Mutating a minibinder against an ArnR1-like winged helix-turn-helix protein

The target was an ArnR1-like winged helix-turn-helix domain-containing protein, modelled with this sequence: MPRRTSIDLYAETLQVLRAKGGAERITKLSYGVGVPVDRLKTLLQRLAKAGLIRVEEKEEGTLYILTPRGVEFLKAYWKMKSFLSTLEEQ

The starting minibinder was: MEEFLILLEVIKEDIESKKDDKDKRLKRIVLKFVRKAIRRIRSSESGEESEIIYLQIVVILFAFYKRVN

Here is the predicted structure of the unmutated complex.
Amino acid sequence: MPRRTSIDLYAETLQVLRAKGGAERITKLSYGVGVPVDRLKTLLQRLAKAGLIRVEEKEEGTLYILTPRGVEFLKAYWKMKSFLSTLEEQ
Amino acid sequence: MEEFLILLEVIKEDIESKKDDKDKRLKRIVLKFVRKAIRRIRSSESGEESEIIYLQIVVILFAFYKRVN
């Protein structure tokens, strides 16, 4: 029964961004990740600070964009989780 | 291999951002190992170390990270 750590939430958010074509707005991300907007804002700030996303201010609102560094994070995360799944013997 | 560095750096920053006194000693130990892992991967000149070795390091560190969170 896994709890979502911060790292898990980062990966899930980036995964939703990737599925949406690499760029999305906070309300659709909030729906896709299952996290209220207020919490997601904090998470998105951390992702931007780590360089996993970048933020573009547009007339229609803020756009959050998956970076190549964020894609590489996802690759490592998936490899890690796949290996953990093999070890956990569920 | 740069992907594992990115993951480790994010884990490191997450641990550093949380100041919970209960797990302070364990967090310092985990943080020390994360930093060593980053140095090892960065200094791998030959590329002879396999992806499997890096994966094992990351998995072990993530397991410890999960136990303190």

All structures and effects described here came from comparing computed models of the complex, and none was measured.

The first mutant was L7A, in the binder's first helix, where the leucine lay against the target's F73 and A76. Carrying L7A, the complex was predicted to be far less stable than with the starting design, which remained the parent. The alanine mutant could not be placed on the target with confidence. A methyl group is probably too small to cover this hydrophobic surface.

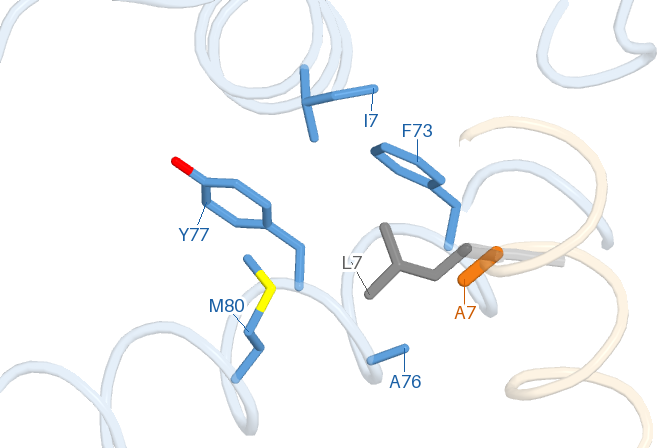
L7A laid onto the parent's pose near target I7, F73, A76, Y77 and M80, with the old side chain gray, the new one orange and target residues blue. Only one of the repeated predictions is pictured each time, with dashes for its possible hydrogen bonds; the text goes by what most predictions agree on, which may be fewer bonds.

F62I changed a phenylalanine in the binder's third helix that touched the target's I7, M80 and L84. The mutant's predicted grip was far looser than the parent's, and no reliable pose emerged. Isoleucine is also hydrophobic, but it is shorter and branches close to the backbone, so it probably could not fill the space occupied by the flat ring.

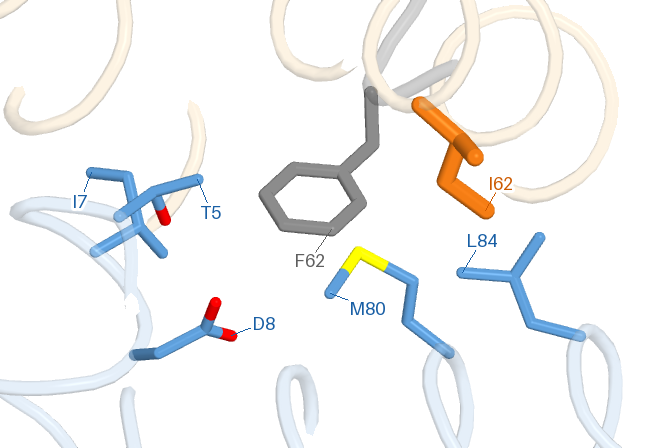
F62I laid onto the parent's pose, with target I7, M80 and L84 nearby.

I6K put a lysine where the first helix rested an isoleucine against the target's R69, E72 and F73. The prediction was strongly unfavorable, and the binding pose became uncertain. A lysine might in principle pair with E72, but it would also bring a positive charge near R69 and give up compact nonpolar packing beside F73. Either could account for the loss.

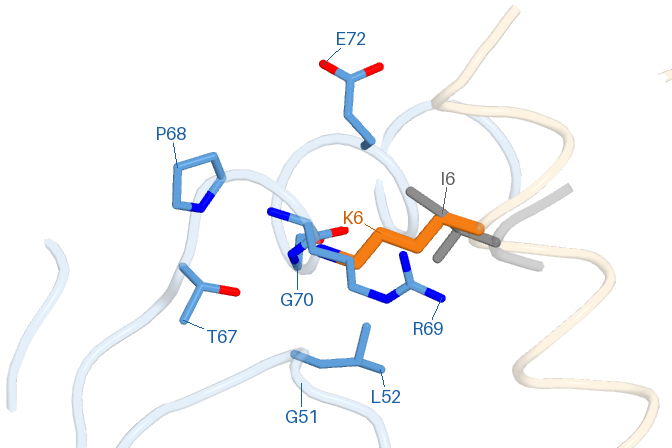
I6K laid onto the parent's pose, beside target L52, R69 and E72.

E3D shortened an acidic side chain near the start of the first helix. The glutamate touched the target's E72 and A76 and formed a salt bridge with K79, while lying close to the like charge of E72. As a result of E3D, predicted affinity was gained, and this mutant became the parent. The aspartate kept the same partners, including the awkward acidic neighbor, so the contacts did not explain the gain. A shorter side chain may simply have fitted more easily.

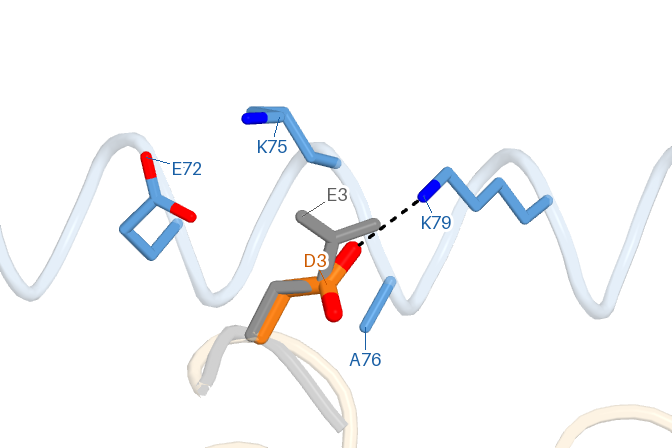
E3D with target E72, K75, A76 and K79.

I11S replaced a first-helix isoleucine whose partner on the target was I7. Compared with the parent, it produced much weaker predicted binding. The models gave no trustworthy placement for the serine mutant. A small polar side chain would leave the target's I7 less well covered, and serine also favors a helix less than isoleucine does, so even this modest-looking contact may have helped to hold the arrangement together.

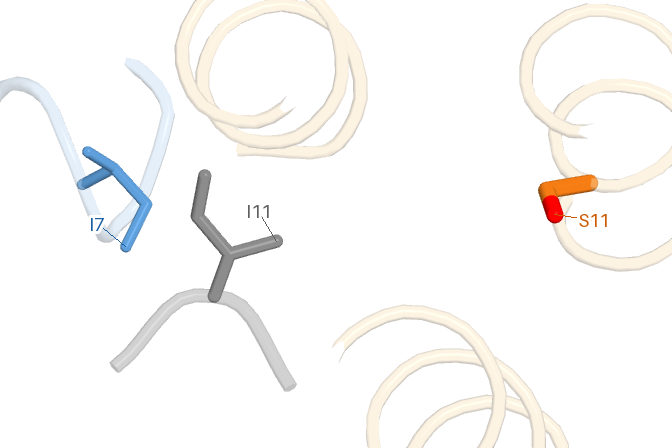
I11S laid onto the parent's pose, next to target I7.

F62M returned to the third-helix phenylalanine, which in this parent touched the target's I7 and M80. All told, the mutant was predicted to bind far more weakly, again without a dependable pose. Neither branched isoleucine nor flexible methionine had stood in for the ring. That suggested the site needed the size and rigid shape of an aromatic group, beyond hydrophobicity alone.

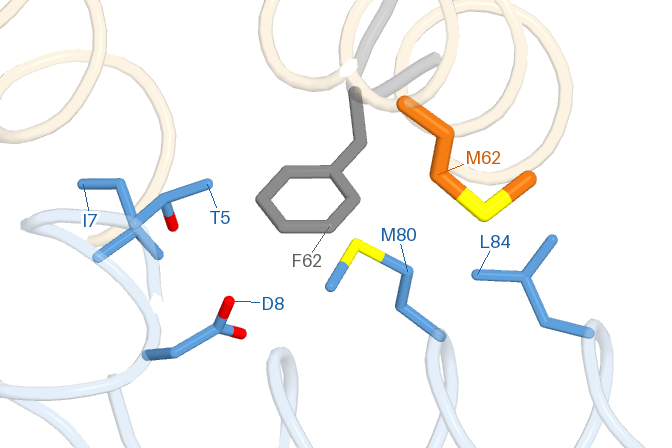
F62M laid onto the parent's pose, near target I7, M80 and L84.

L7F exchanged the binder's leucine, lying against the target's F73 and A76, for a phenylalanine. With L7F, the modelled complex appeared far more stable, and the mutation was carried forward. The ring kept the old partners and also reached the target's I7, Y77 and M80. Elsewhere, the binder's D14 formed a hydrogen bond with the target's S6 and settled against its I7 and Y10. The binder's F4 left A76, and its E51 and L55 left K79. Taken with the alanine result, this pointed to a roomy hydrophobic pocket that leucine had only partly filled.

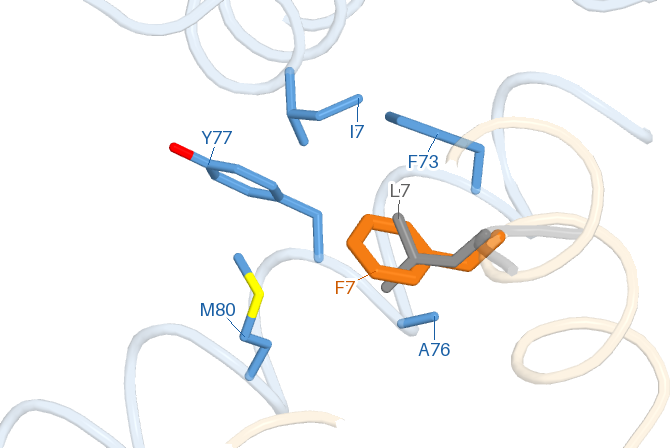
L7F among target I7, F73, A76, Y77 and M80.

D3S/Y54F changed two binder residues together. D3 touched the target's E72 and A76 and paired with K79, while Y54, in the third helix, lay on A76 and hydrogen-bonded to its backbone. The double mutant's predicted grip was about the same as the parent's, and it was not kept. S3 touched only E72, and the binder's E51 took over the salt bridge to K79. F54 lacked the hydrogen bond but contacted the target's A76, K79 and M80. Neither the charge nor the hydroxyl looked essential, although opposing effects could have cancelled.

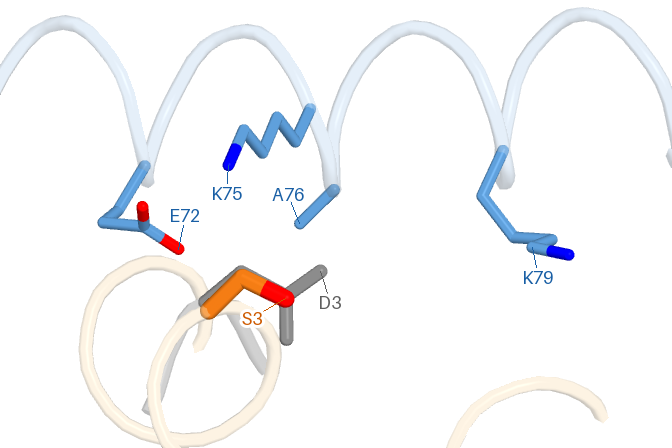
The D3S mutation of the double mutant, with target E72, K75, A76 and K79.

D3A, on its own, removed the same aspartate from beside the target's E72, A76 and K79. It had essentially no predicted effect, and the parent was retained. The alanine touched only E72, and once more the binder's E51 paired with K79. Losing the original salt bridge was probably offset by this replacement and by relief of the repulsion from E72.

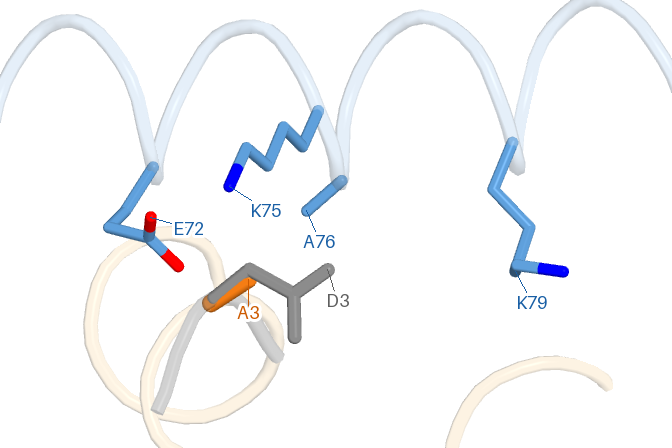
D3A beside target E72, K75, A76 and K79.

V10F enlarged a first-helix valine that sat against the target's Y10, L52 and F73. Predicted affinity rose with this mutation, making it the new parent. The phenylalanine retained those neighbors and extended to the target's R46, L47 and A50. The binder's D14 gave up the target's S6 and I7 and formed a salt bridge with R46, to which the binder's S17 also hydrogen-bonded, while the binder's V58 lost touch with L84. The ring likely filled space that valine had left empty, and the new polar contacts around R46 may have added to the gain.

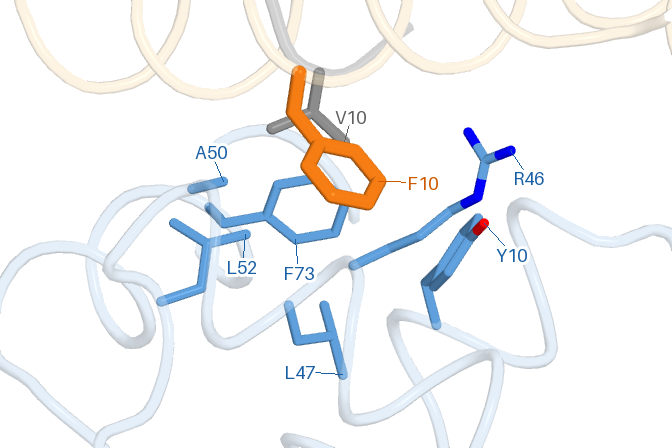
V10F among target Y10, R46, L47, A50, L52 and F73.

D3S was then tried alone on this parent, where the aspartate still touched the target's E72 and A76 and bridged to K79. Compared with the parent, it produced equivalent predicted binding and was set aside. Serine kept only the contact with E72, and the binder's E51 again engaged K79. As with alanine, the target's lysine seemed to be served equally well by an acid from either helix.

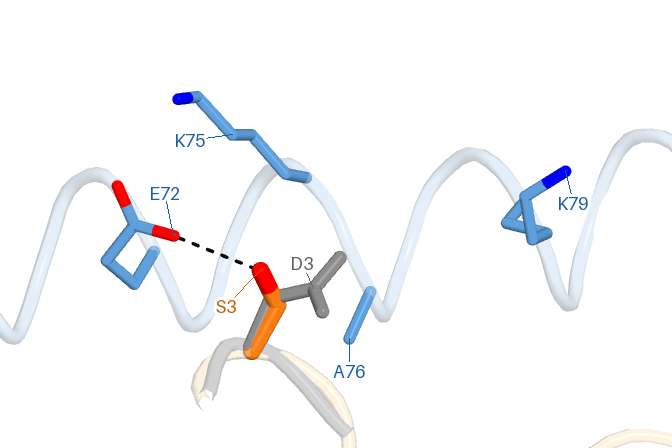
D3S with target E72, K75, A76 and K79.

Y54E put an acid in place of the third-helix tyrosine, which covered the target's A76 and M80 and hydrogen-bonded to the A76 backbone. Overall, the mutant was predicted to bind much more weakly. The glutamate made no lasting contact with the target, even with K79 in the vicinity. The binder's F4 moved from K79 to A76, its F10 lost R46, and its V58 regained L84. Since phenylalanine had been tolerated here alongside D3S, the likely cause was the exchange of a ring for a charge over a nonpolar surface, more than the missing hydrogen bond.

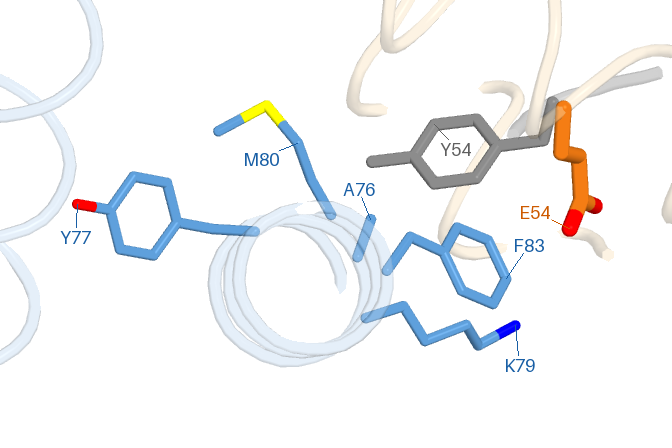
Y54E near target A76, Y77, K79, M80 and F83.

L55Y altered the next residue along the third helix, a leucine resting on the target's F83. Carrying L55Y, the complex was computed to be about as stable as with the parent, so the leucine stayed. The tyrosine touched the target's K79 as well as F83, and the binder's V58 also reached F83. These extra contacts brought no clear benefit, perhaps because the position lay at the rim, where a larger side chain would remain partly in solvent.

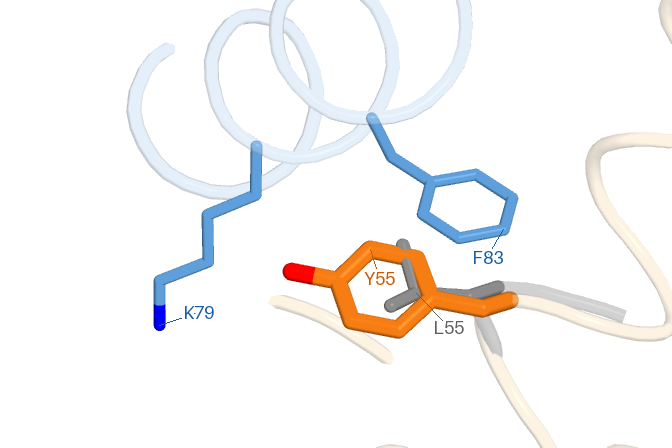
L55Y beside target K79 and F83.

F7Y/Y65A combined mutations in the first and third helices. The binder's F7 sat among the target's I7, F73, A76, Y77 and M80, and its Y65 lay along the target's T5, S6 and I7. The predicted grip was far looser than before, and the binder shifted on the target. Y7 stayed in the pocket but lost Y77, while A65 had no persistent partner. Burying a hydroxyl in a hydrophobic pocket could be costly, as could uncovering the target's N-terminal segment. Neither mutation was tried alone, so the loss could not be assigned to one of them.

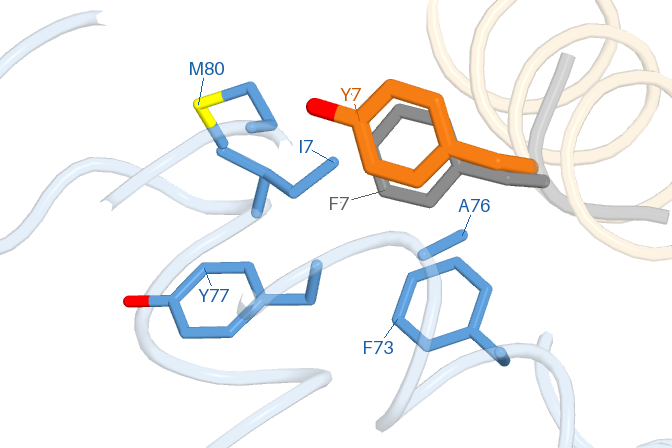
The F7Y mutation of the double mutant, with target I7, F73, A76, Y77 and M80.

K24E/N69E introduced acids at two separate places. K24, in the binder's second helix, had no regular contact with the target. N69, in the binder's C-terminal tail, touched the target's T5 and hydrogen-bonded to S6 and, through its backbone, to R3. The pair was predicted to be favorable, and both mutations passed into the parent. E24 likewise stayed clear of the target, while E69 lay against the target's S6 and hydrogen-bonded to both its side chain and its backbone. A carboxylate is well suited to such donors near the start of a helix. However, the added negative charge could also have helped against this basic target, or E24 could have affected the binder's own fold, so neither mutation could take the credit alone.

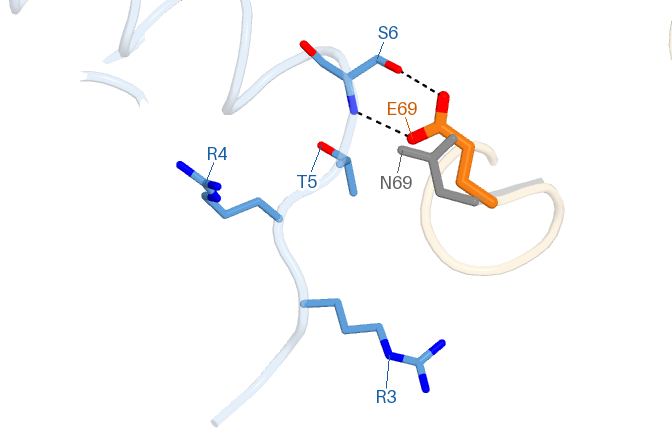
The N69E mutation of the double mutant, beside target R3, R4, T5 and S6.

L55F put another aromatic residue in place of the binder's leucine on the target's F83. Predicted affinity was neither clearly gained nor lost, and the parent stood. Like tyrosine, the phenylalanine touched both K79 and F83. With or without a hydroxyl, a ring seemed to offer nothing here that leucine did not already provide.

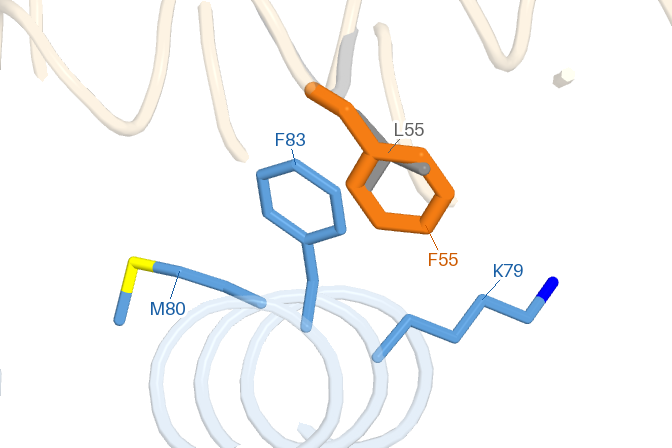
L55F with target K79, M80 and F83.

D3S was revisited on the parent bearing K24E/N69E, whose D3 still contacted the target's E72, A76 and K79. The modelled binding was equivalent to the parent's, and the aspartate was retained. S3 touched only E72 and the binder's E51 paired with K79, while the binder's Y54 gained contact with that lysine and F4 lost it. The neighborhood of K79 appeared able to rearrange at little cost.

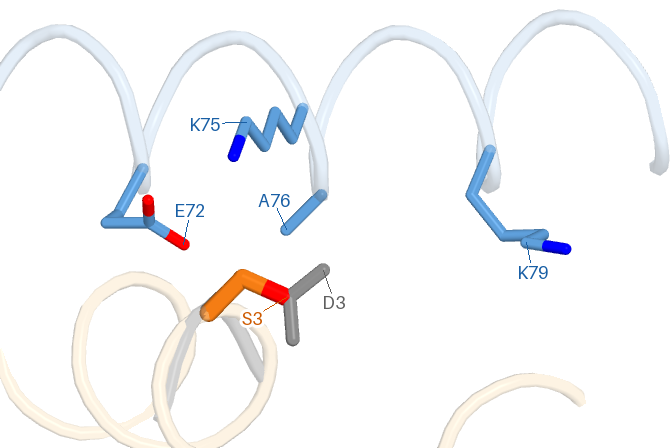
D3S next to target E72, K75, A76 and K79.

E69W replaced the binder's terminal glutamate, which rested on the target's S6 and hydrogen-bonded to its side chain and backbone. On balance, the mutant was predicted to bind more weakly, and it was dropped. The tryptophan only grazed the target's T5 and S6. The binder's Y65 also lost S6, and its K66 lost a hydrogen bond to the backbone of the target's R3. Asparagine and glutamate can both accept hydrogen bonds through their side chains, and this polar site probably valued that ability more than bulk.

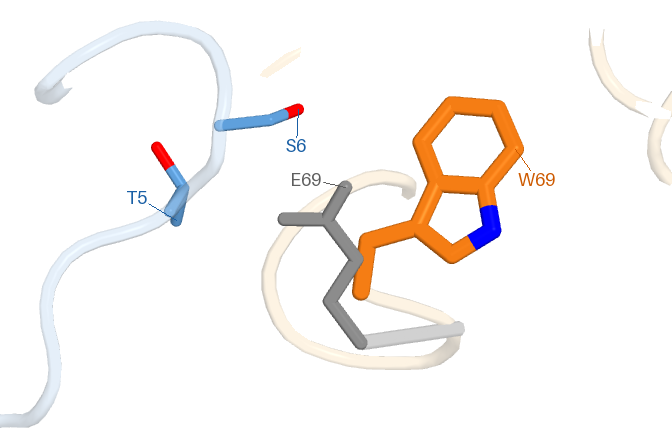
E69W near target T5 and S6.

L55K placed a positive charge at the binder's leucine that lay on the target's F83. With L55K, the predicted complex appeared about as stable as before, leaving the parent unchanged. The lysine still touched F83, presumably through its aliphatic stem. The binder's V58 replaced V59 against F83, and its Y65 lost the target's S6. That leucine, tyrosine, phenylalanine and lysine all fared alike fitted the picture of a partly exposed position.

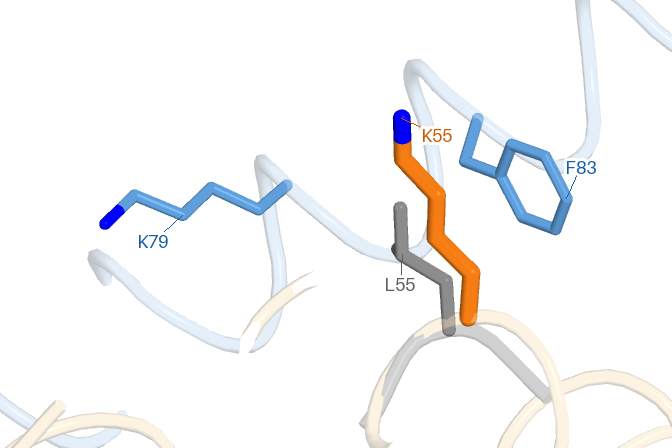
L55K beside target K79 and F83.

The best design overall carried E3D/L7F/V10F/K24E/N69E. It was predicted to bind far better than the starting design, with a confidently modelled interface, and its sequence was: MEDFLIFLEFIKEDIESKKDDKDERLKRIVLKFVRKAIRRIRSSESGEESEIIYLQIVVILFAFYKRVE

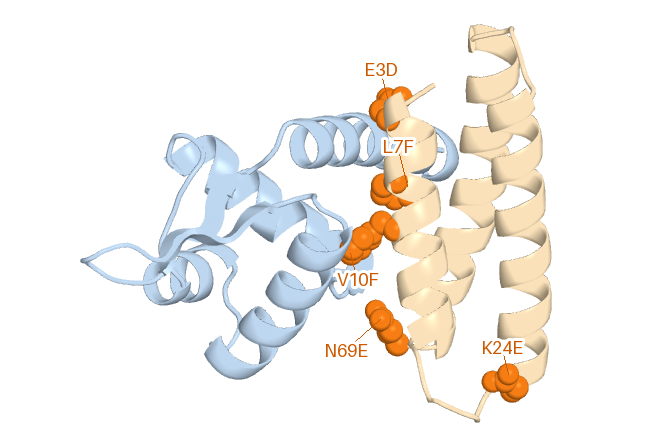
The whole final complex, with the target pale blue, the binder pale orange and the side chains that differ from the start shown as orange spheres.

The predictions favored a binder that filled the target's hydrophobic face with aromatic rings from its first and third helices. Phenylalanine suited binder position 7, in the pocket lined by the target's I7, F73, A76, Y77 and M80, and position 10, among the target's Y10, R46, L47, A50, L52 and F73. It was also preferred to isoleucine or methionine at position 62, which ended up against L84. Position 54 called for a ring over the target's A76, with the hydroxyl apparently optional, and the isoleucines at 6 and 11 were best left in place.

Around that core, the models favored hydrogen-bond acceptors at the polar edges. Glutamate at binder position 69 engaged the target's S6, though its gain came together with K24E, and the binder's D14 and S17 met the target's R46 but were never varied. Position 3 accepted aspartate, serine or alanine, and position 55 took aliphatic, aromatic or basic side chains, so neither offered much further gain among the residues tried. The predictions argued against shrinking the core side chains, putting charged or small polar residues on the nonpolar contacts at 6, 11 and 54, placing tryptophan at 69, or combining tyrosine at 7 with the loss of the ring at 65.